Sequence changes in a minibinder against a bacterial acetyltransferase

The target is the bacterial [ribosomal protein bS18]-alanine N-acetyltransferase: MAEFRRMRIDDVHAAAELEAEAFGKEAWKEKDFIETLGLDYALYVVAFENEQLAGICGLRNLCGDADITNVAVSNCHRRKGIARAMLKFLMEESETLGVQQFTLEVRAGNTPAIKLYEGLGFVTEGVRKNFYTDPVEDALIMWNRDWRINA

The starting binder has 66 residues: MMEILKINGDQIRARYKGLILLFKKDDDGDFVLADAINSFKRSVDLTEEEIEEVYREFDKAMAKLQ

Structure prediction before any mutation:
């Protein structure tokens, strides 16, 4: 069973390794996580399964609109249930930051992630052409404007 | 050109040259740049010249909003 909590400094090394597995050359390094954890408008969470880091995700609350980022689940723990539950936990935890709405970018060809976000109430509202590199790809801009606390 | 995306009392979210910018109001009521975030969602350090450019563009964009 997966456990969820807020990321701590002690998680940063494992988080950077998971980030590198998921995002390659553009992955955050340890310093990026450390710097972000120091921001009072940022929130990162971790998922653990059997005492192993299984996933990470986070957000920055920028003027009431929270940008969800760094959504990654370990290859060894790739199941739809972990990513969905971790994102739900993130969004619930972020209510203390005064978040009004959530937004994210996703590769236009990443159908599994798009379906995951749609299942959480995200809707595609725009496209940024050639937003991603290696390879070049459009981003879908997705929003969840009606998030509610039903925990 | 800088695009003002949202104003929320003491905060402003903007976009400029591929960066998302967060401005926060200081004790004197002036908006100061609190974060600049690139497309990889990292905070970036701007040079003095870049910061000056950002403030010039911010002032222009805010003047257009009245």
């Amino acid at each position: 069973m997966a456990e969820f909590r807020r990321m701590r400094i002690d998680d940063v090394h494992a988080a950077a390794e998971l980030e590198a597995e998921a995002f390659g050359k553009e992955a955050w390094k340890e310093k990026d996580f450390i710097e972000t954890l120091g921001l009072d408008y940022a929130l990162y969470v971790v998922a653990f399964e059997n005492e192993q880091l299984a996933g990470i995700c986070g957000l920055r609350n920028l003027c009431g609109d929270a940008d969800i980022t760094n959504v990654a689940v370990s290859n060894c723990h790739r199941r739809k249930g972990i990513a969905r539950a971790m994102l739900k936990f993130l969004m619930e935890e972020s209510e203390t930051l005064g978040v009004q709405q959530f937004t994210l970018e996703v590769r236009a060809g990443n159908t599994p992630a798009i379906k995951l976000y749609e299942g959480l109430g995200f809707v595609t509202e725009g496209v940024r052409k050639n937003f991603y590199t290696d390879p070049v790809e459009d981003a879908l801009i997705m929003w969840n404007r009606d998030w509610r606390i039903n925990a | 050109m800088m695009e003002i995306l949202k104003i929320n009392g003491d905060q402003i979210r903007a976009r400029y040259k591929g960066l998302i910018l967060l401005f926060k109001k200081d004790d004197d009521g002036d908006f100061v740049l609190a974060d600049a975030i690139n497309s990889f969602k990292r905070s970036v350090d701007l040079t003095e010249e870049e910061i000056e450019e950002v403030y010039r563009e911010f002032d222009k964009a805010m003047a257009k909003l009245q």

The site combines acidic target residues (Glu26, Asp32, Asp40, Asp65, Asp67, Glu105), basic Arg60 and Arg128, and packing surfaces at Trp28, Tyr41, Leu62, Cys63 and Phe131. The binder meets it with four strands and a loop spanning positions 39 to 43.

All structures and effects of changes are computed, not measured. Every change is in the binder, and each candidate is built on the current lead, initially the starting sequence.

1. After Ile37 to Glu and Phe40 to His, the binder is predicted to hold the target more loosely than the current lead does. No reliable pose emerges. Ile37, in strand 4, rested against target Arg60 and Leu62, and loop residue Phe40 against target Glu26. Charging a nonpolar contact may be costly, but either change could be responsible. Both are dropped.

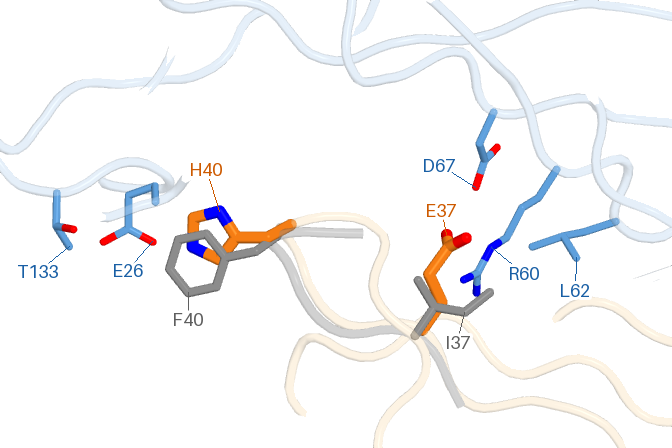
Ile37 to Glu and Phe40 to His near target Glu26, Arg60 and Leu62, with old side chains gray, new ones orange and target residues blue. The close-ups each come from a single predicted structure, whose polar contacts are dashed; some don't hold up in repeat predictions, and the text doesn't count them.

2. Adding Arg15 to Glu and Phe40 to Tyr is expected to make little difference to binding. In strand 2, Glu15 removes a positive charge near target Arg128 but only grazes that residue. Tyr40 preserves the packing on target Glu26 and the backbone hydrogen bond to target Trp28. Neither is kept.

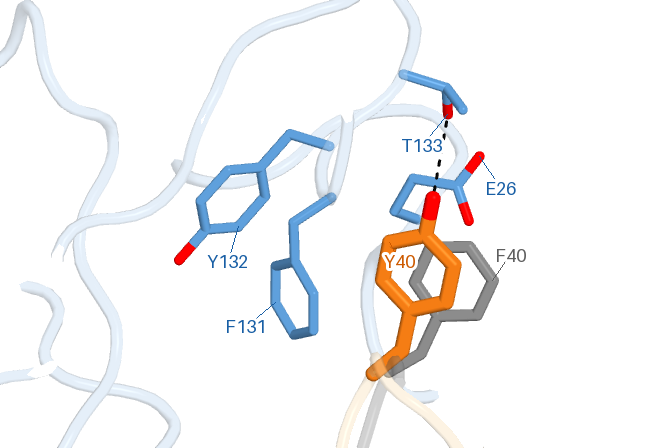
Phe40 to Tyr beside target Glu26 and Phe131.

3. Met1 to Gly, Ile7 to Arg, Asn8 to Tyr and Gln11 to Met leave the predicted hold about as it was. Tyr8, in strand 1, extends packing from target Cys63 to Gly64 and Gln100, while Met11 cannot make glutamine's hydrogen bond to the target Cys63 backbone. Gain and loss may cancel. Positions 1 and 7 scarcely meet the target. The current lead stands.

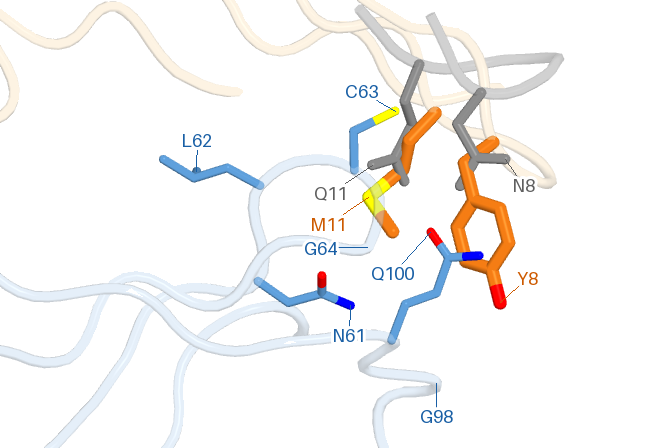
Asn8 to Tyr and Gln11 to Met around target Cys63, Gly64 and Gln100.

4. After Asn8 to Leu, the modelled binder holds on about as tightly as the current lead. Leucine touches target Gln100 as well as Cys63, but this extra packing apparently adds little, and the change is set aside.

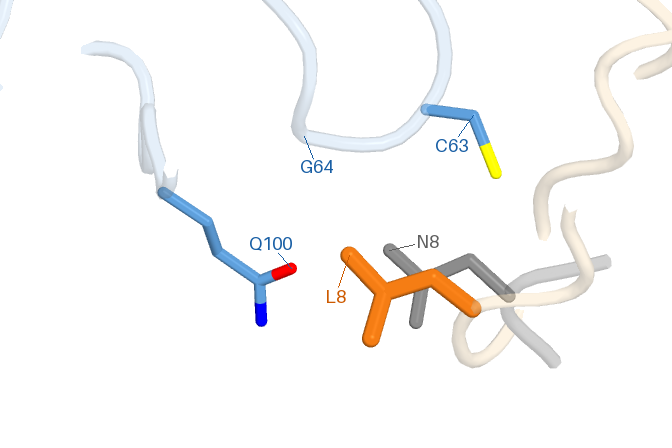
Asn8 to Leu beside target Cys63, Gly64 and Gln100.

5. Adding Gln11 to His, Ile12 to Val, Arg15 to Glu and Lys41 to Ile is predicted to weaken binding. The pose becomes uncertain. Isoleucine cannot replace the salt bridge from loop residue Lys41 to target Glu105, a plausible cause, though Gln11's hydrogen bond is also at stake. All are discarded.

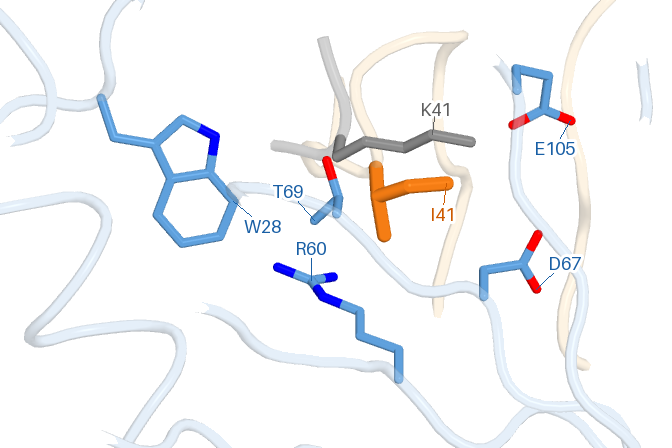
Lys41 to Ile among target Asp67, Thr69 and Glu105.

6. Leu5 to Glu leaves the predicted hold tighter, and this candidate becomes the current lead. Neither side chain at this strand 1 position steadily touches the target. Binder Arg13 moves its salt bridge from target Asp67 to Asp65, but it also does so in candidate 3 without benefit, so the contacts do not explain the gain.

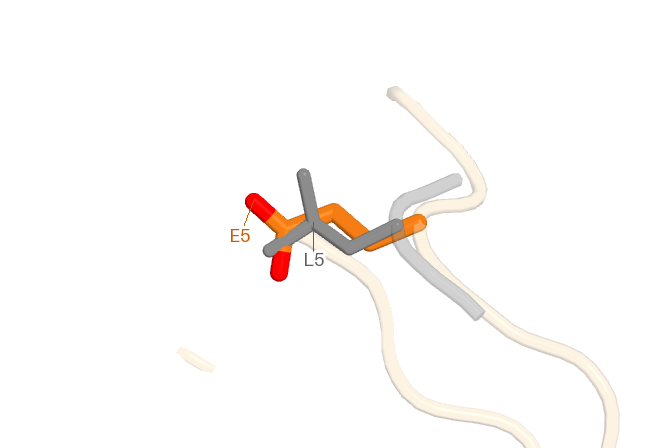
Leu5 to Glu, with no target residue near enough to draw.

7. After Ile12 to Pro, the binder is predicted to hold far more loosely, with no dependable pose. Ile12 only brushes target Cys63. Proline lacks a backbone NH and probably distorts strand 2, which presents binder Gln11 and Arg13 to the target. Isoleucine stays.

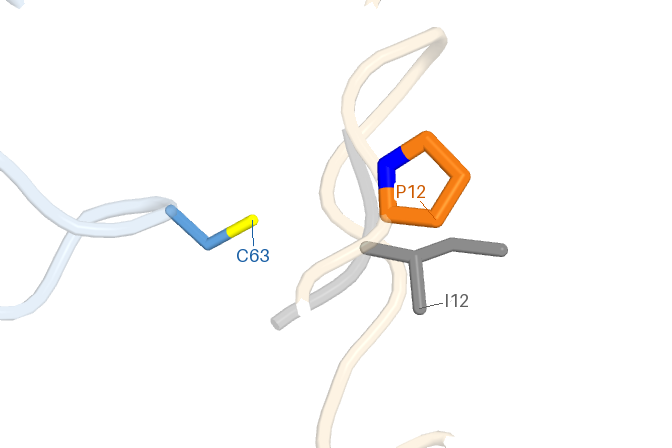
Ile12 to Pro near target Cys63.

8. Adding Lys24 to Tyr, Asp35 to Met, Phe40 to Tyr and Arg42 to Tyr is expected to make binding much weaker. No pose is convincing. The changes remove the charges that paired binder Lys24 with target Asp40, binder Asp35 with target Arg60, and binder Arg42 with target Asp32. Since Tyr40 is tolerated in candidate 2, these losses are the likelier cause. The set is rejected.

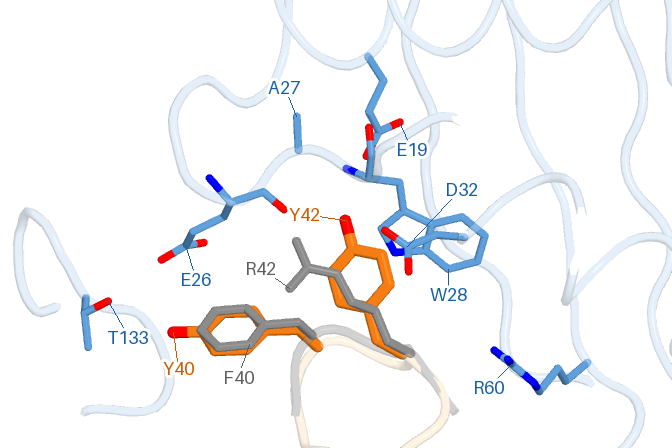
Arg42 to Tyr and Phe40 to Tyr, laid onto the earlier design's pose near target Glu26, Trp28 and Asp32.

9. Lys24 to Ile, Asp35 to Asn, Phe40 to Ala and Arg42 to Pro leave the predicted hold far looser, again without a settled pose. The same charges disappear, alanine offers target Glu26 little to pack against, and proline may bend the loop. These effects cannot be separated, and none of the changes is kept.

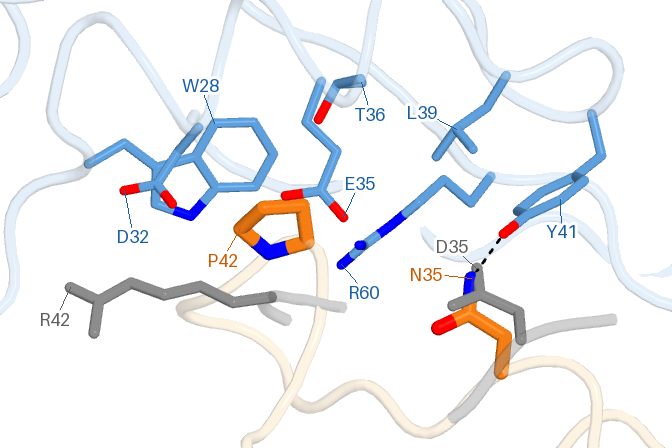
Arg42 to Pro and Asp35 to Asn near target Trp28, Asp32, Tyr41 and Arg60.

10. After Asn8 to Tyr and Ser39 to Lys, the binder is predicted to hold more tightly, and both enter the current lead. Tyr8 gives up a hydrogen bond to the target Cys63 backbone but covers target Cys63, Gly64 and Gln100. Lys39 lies against target Phe131, which serine only skimmed. The broader packing may help at either position or both.

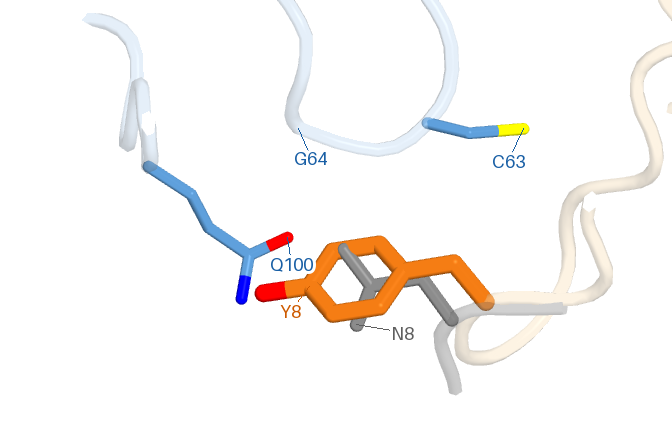
Asn8 to Tyr against target Cys63, Gly64 and Gln100.

11. Adding Lys6 to Phe and Arg15 to Tyr is predicted to weaken binding greatly, and the pose is unresolved. Lys6, in strand 1, formed a salt bridge with target Asp65 and hydrogen bonds with target Gln100 and the Cys63 backbone. A phenyl ring can supply none of these. Arg15 had only a like-charged neighbor, target Arg128. Both changes are dropped.

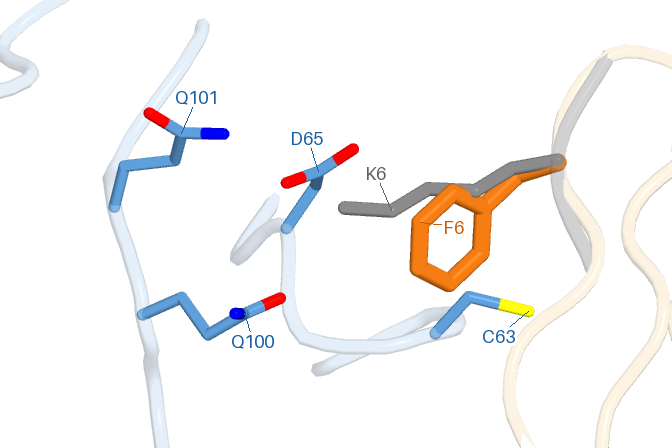
Lys6 to Phe, laid onto the earlier design's pose beside target Cys63, Asp65 and Gln100.

12. Lys6 to Phe alone leaves the predicted hold far looser, with no trustworthy pose. This change is therefore sufficient for a loss like the preceding one, probably because this polar patch needs a charged hydrogen bond donor. Lysine stays.

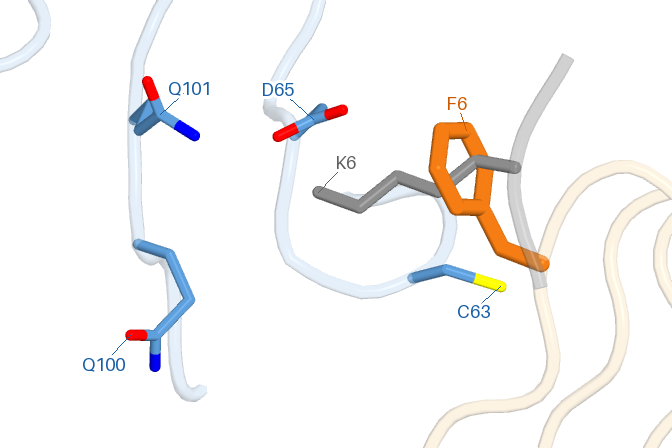
Lys6 to Phe near target Cys63, Asp65 and Gln100.

13. After Lys39 to Ile and Lys41 to Asp, the modelled binder holds more loosely than the current lead. Ile39 hardly reaches target Phe131. Asp41 retains the backbone hydrogen bond to target Arg60, but sets a negative charge beside target Asp67 and Glu105, where lysine made salt bridges. Both effects may contribute, and neither change is kept.

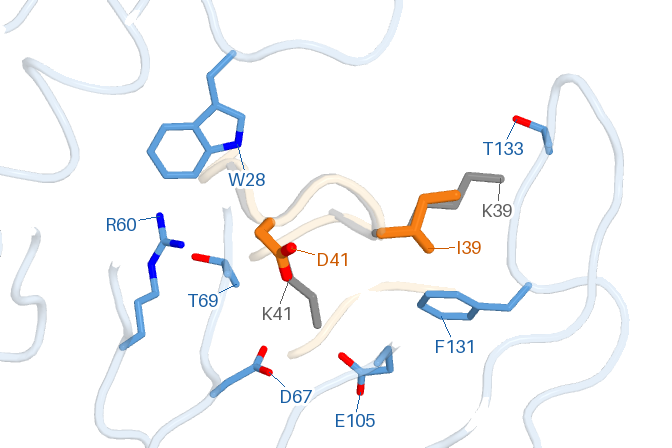
Lys41 to Asp and Lys39 to Ile near target Asp67, Glu105 and Phe131.

14. Adding Arg15 to Asp and Lys41 to Leu is expected to make binding much weaker. Asp15 has no steady partner. Leu41 still packs on target Thr69 but loses the salt bridges and the bond to target Arg60, while binder Phe40 lets go of target Glu26 and Trp28. This suggests that Lys41 helps seat the loop. The current lead stands.

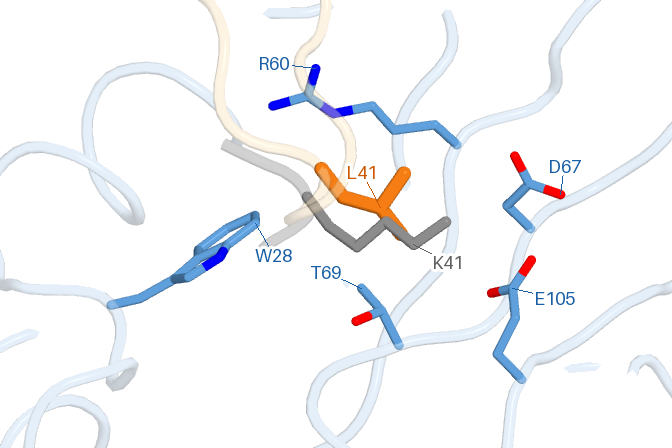
Lys41 to Leu among target Arg60, Asp67, Thr69 and Glu105.

15. Lys41 to Glu and Arg42 to Lys leave the predicted hold far looser. Glu41 faces the like charge of target Glu105. Lys42 keeps the packing on target Trp28 and the salt bridge to target Asp32, but loses arginine's hydrogen bonds to the backbone of target Glu26 and Ala27. The pair is discarded.

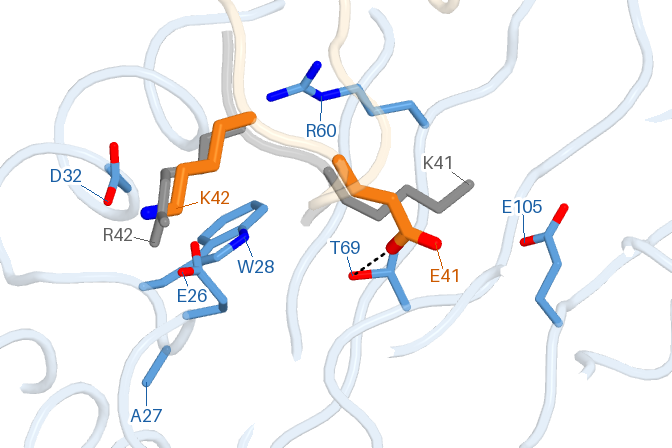
Lys41 to Glu and Arg42 to Lys near target Trp28, Asp32 and Glu105.

16. After Asp30 to Asn and Arg42 to Lys, the binder is predicted to hold more tightly, giving a new current lead. Lys42 behaves as before, which points to Glu41 as the problem in candidate 15. Position 30, in strand 4, makes no steady target contact. Shedding a negative charge might suit this acidic site, but the contacts do not explain the gain.

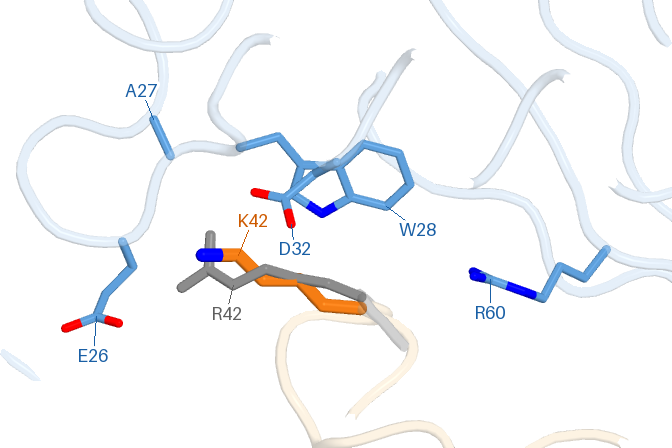
Arg42 to Lys beside target Trp28 and Asp32.

17. Adding Gly9 to Lys, Ile12 to Val, Asn38 to Ser and Phe40 to Arg is predicted to tighten binding, and all are carried forward. Arg40 preserves the packing on target Glu26 and the backbone bond to target Trp28, and adds a salt bridge to that glutamate. The other changes make little or no contact, so the bridge is a plausible cause, though it is not tested alone.

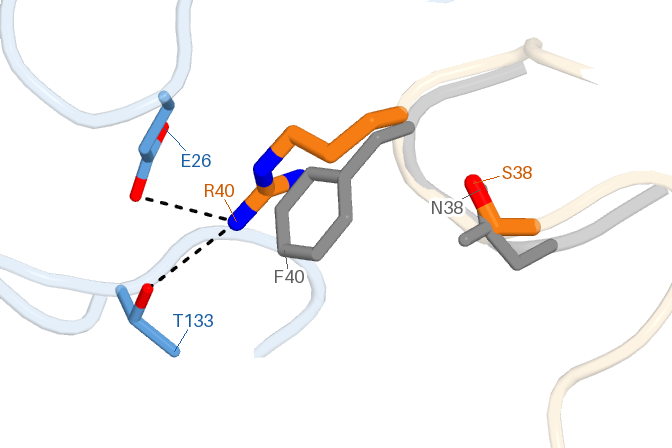
Phe40 to Arg and Asn38 to Ser near target Glu26 and Thr133.

18. Gln11 to Met, Arg15 to Tyr, Lys24 to Ile and Glu52 to Ala leave the predicted hold far looser. Met11 trades its hydrogen bond for added packing on target Leu62, and Tyr15 meets target Arg128 and Phe131. Ile24, in strand 3, loses target Asp40 and Tyr41, while helical position 52 stays clear of the target. The pose shifts and binder Lys6 loses its hydrogen bonds, suggesting that the new packing cannot replace the polar anchors. All are dropped.

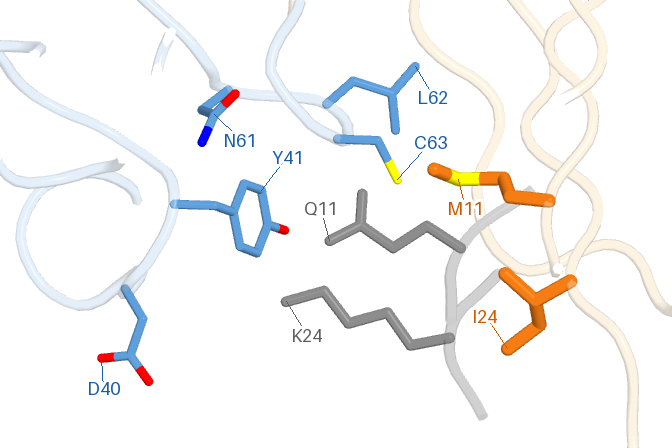
Gln11 to Met and Lys24 to Ile near target Asp40, Tyr41, Leu62 and Cys63.

The best design is candidate 17, which also carries the changes from candidates 6, 10 and 16. It has a confidently modelled interface and is predicted to bind far better than the starting binder.

Its sequence is: MMEIEKIYKDQVRARYKGLILLFKKDDDGNFVLADAISKRKKSVDLTEEEIEEVYREFDKAMAKLQ

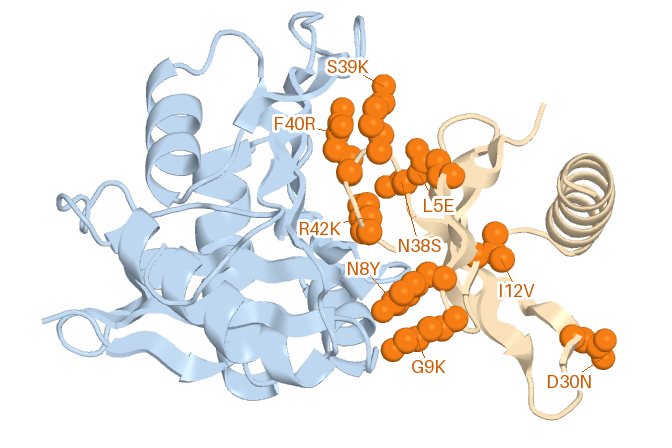
The final complex, with the target pale blue, the binder pale orange and side chains that differ from the start as orange spheres.

The predictions favor a binder that meets this target's acidic residues with long, positive side chains. Lys6, at target Asp65, has the most direct support. Lys41, between target Asp67 and Glu105, is never changed alone, but every candidate replacing it fares worse. Binder Arg13, Lys24, Arg40 and Lys42 pair with target Asp65, Asp40, Glu26 and Asp32 respectively, although position 40 also accepts an aromatic ring and position 42 accepts arginine. Binder Asp35 supplies the opposite charge for target Arg60.

Packing completes the favored interface: binder Leu22 and Ile37 on target Leu62, Lys39 on target Phe131, and Tyr8 around target Cys63, whose backbone accepts a hydrogen bond from binder Gln11. The predictions argue against proline in strand 2, acidic or nonpolar residues at position 41, and giving up salt bridges for hydrophobic bulk.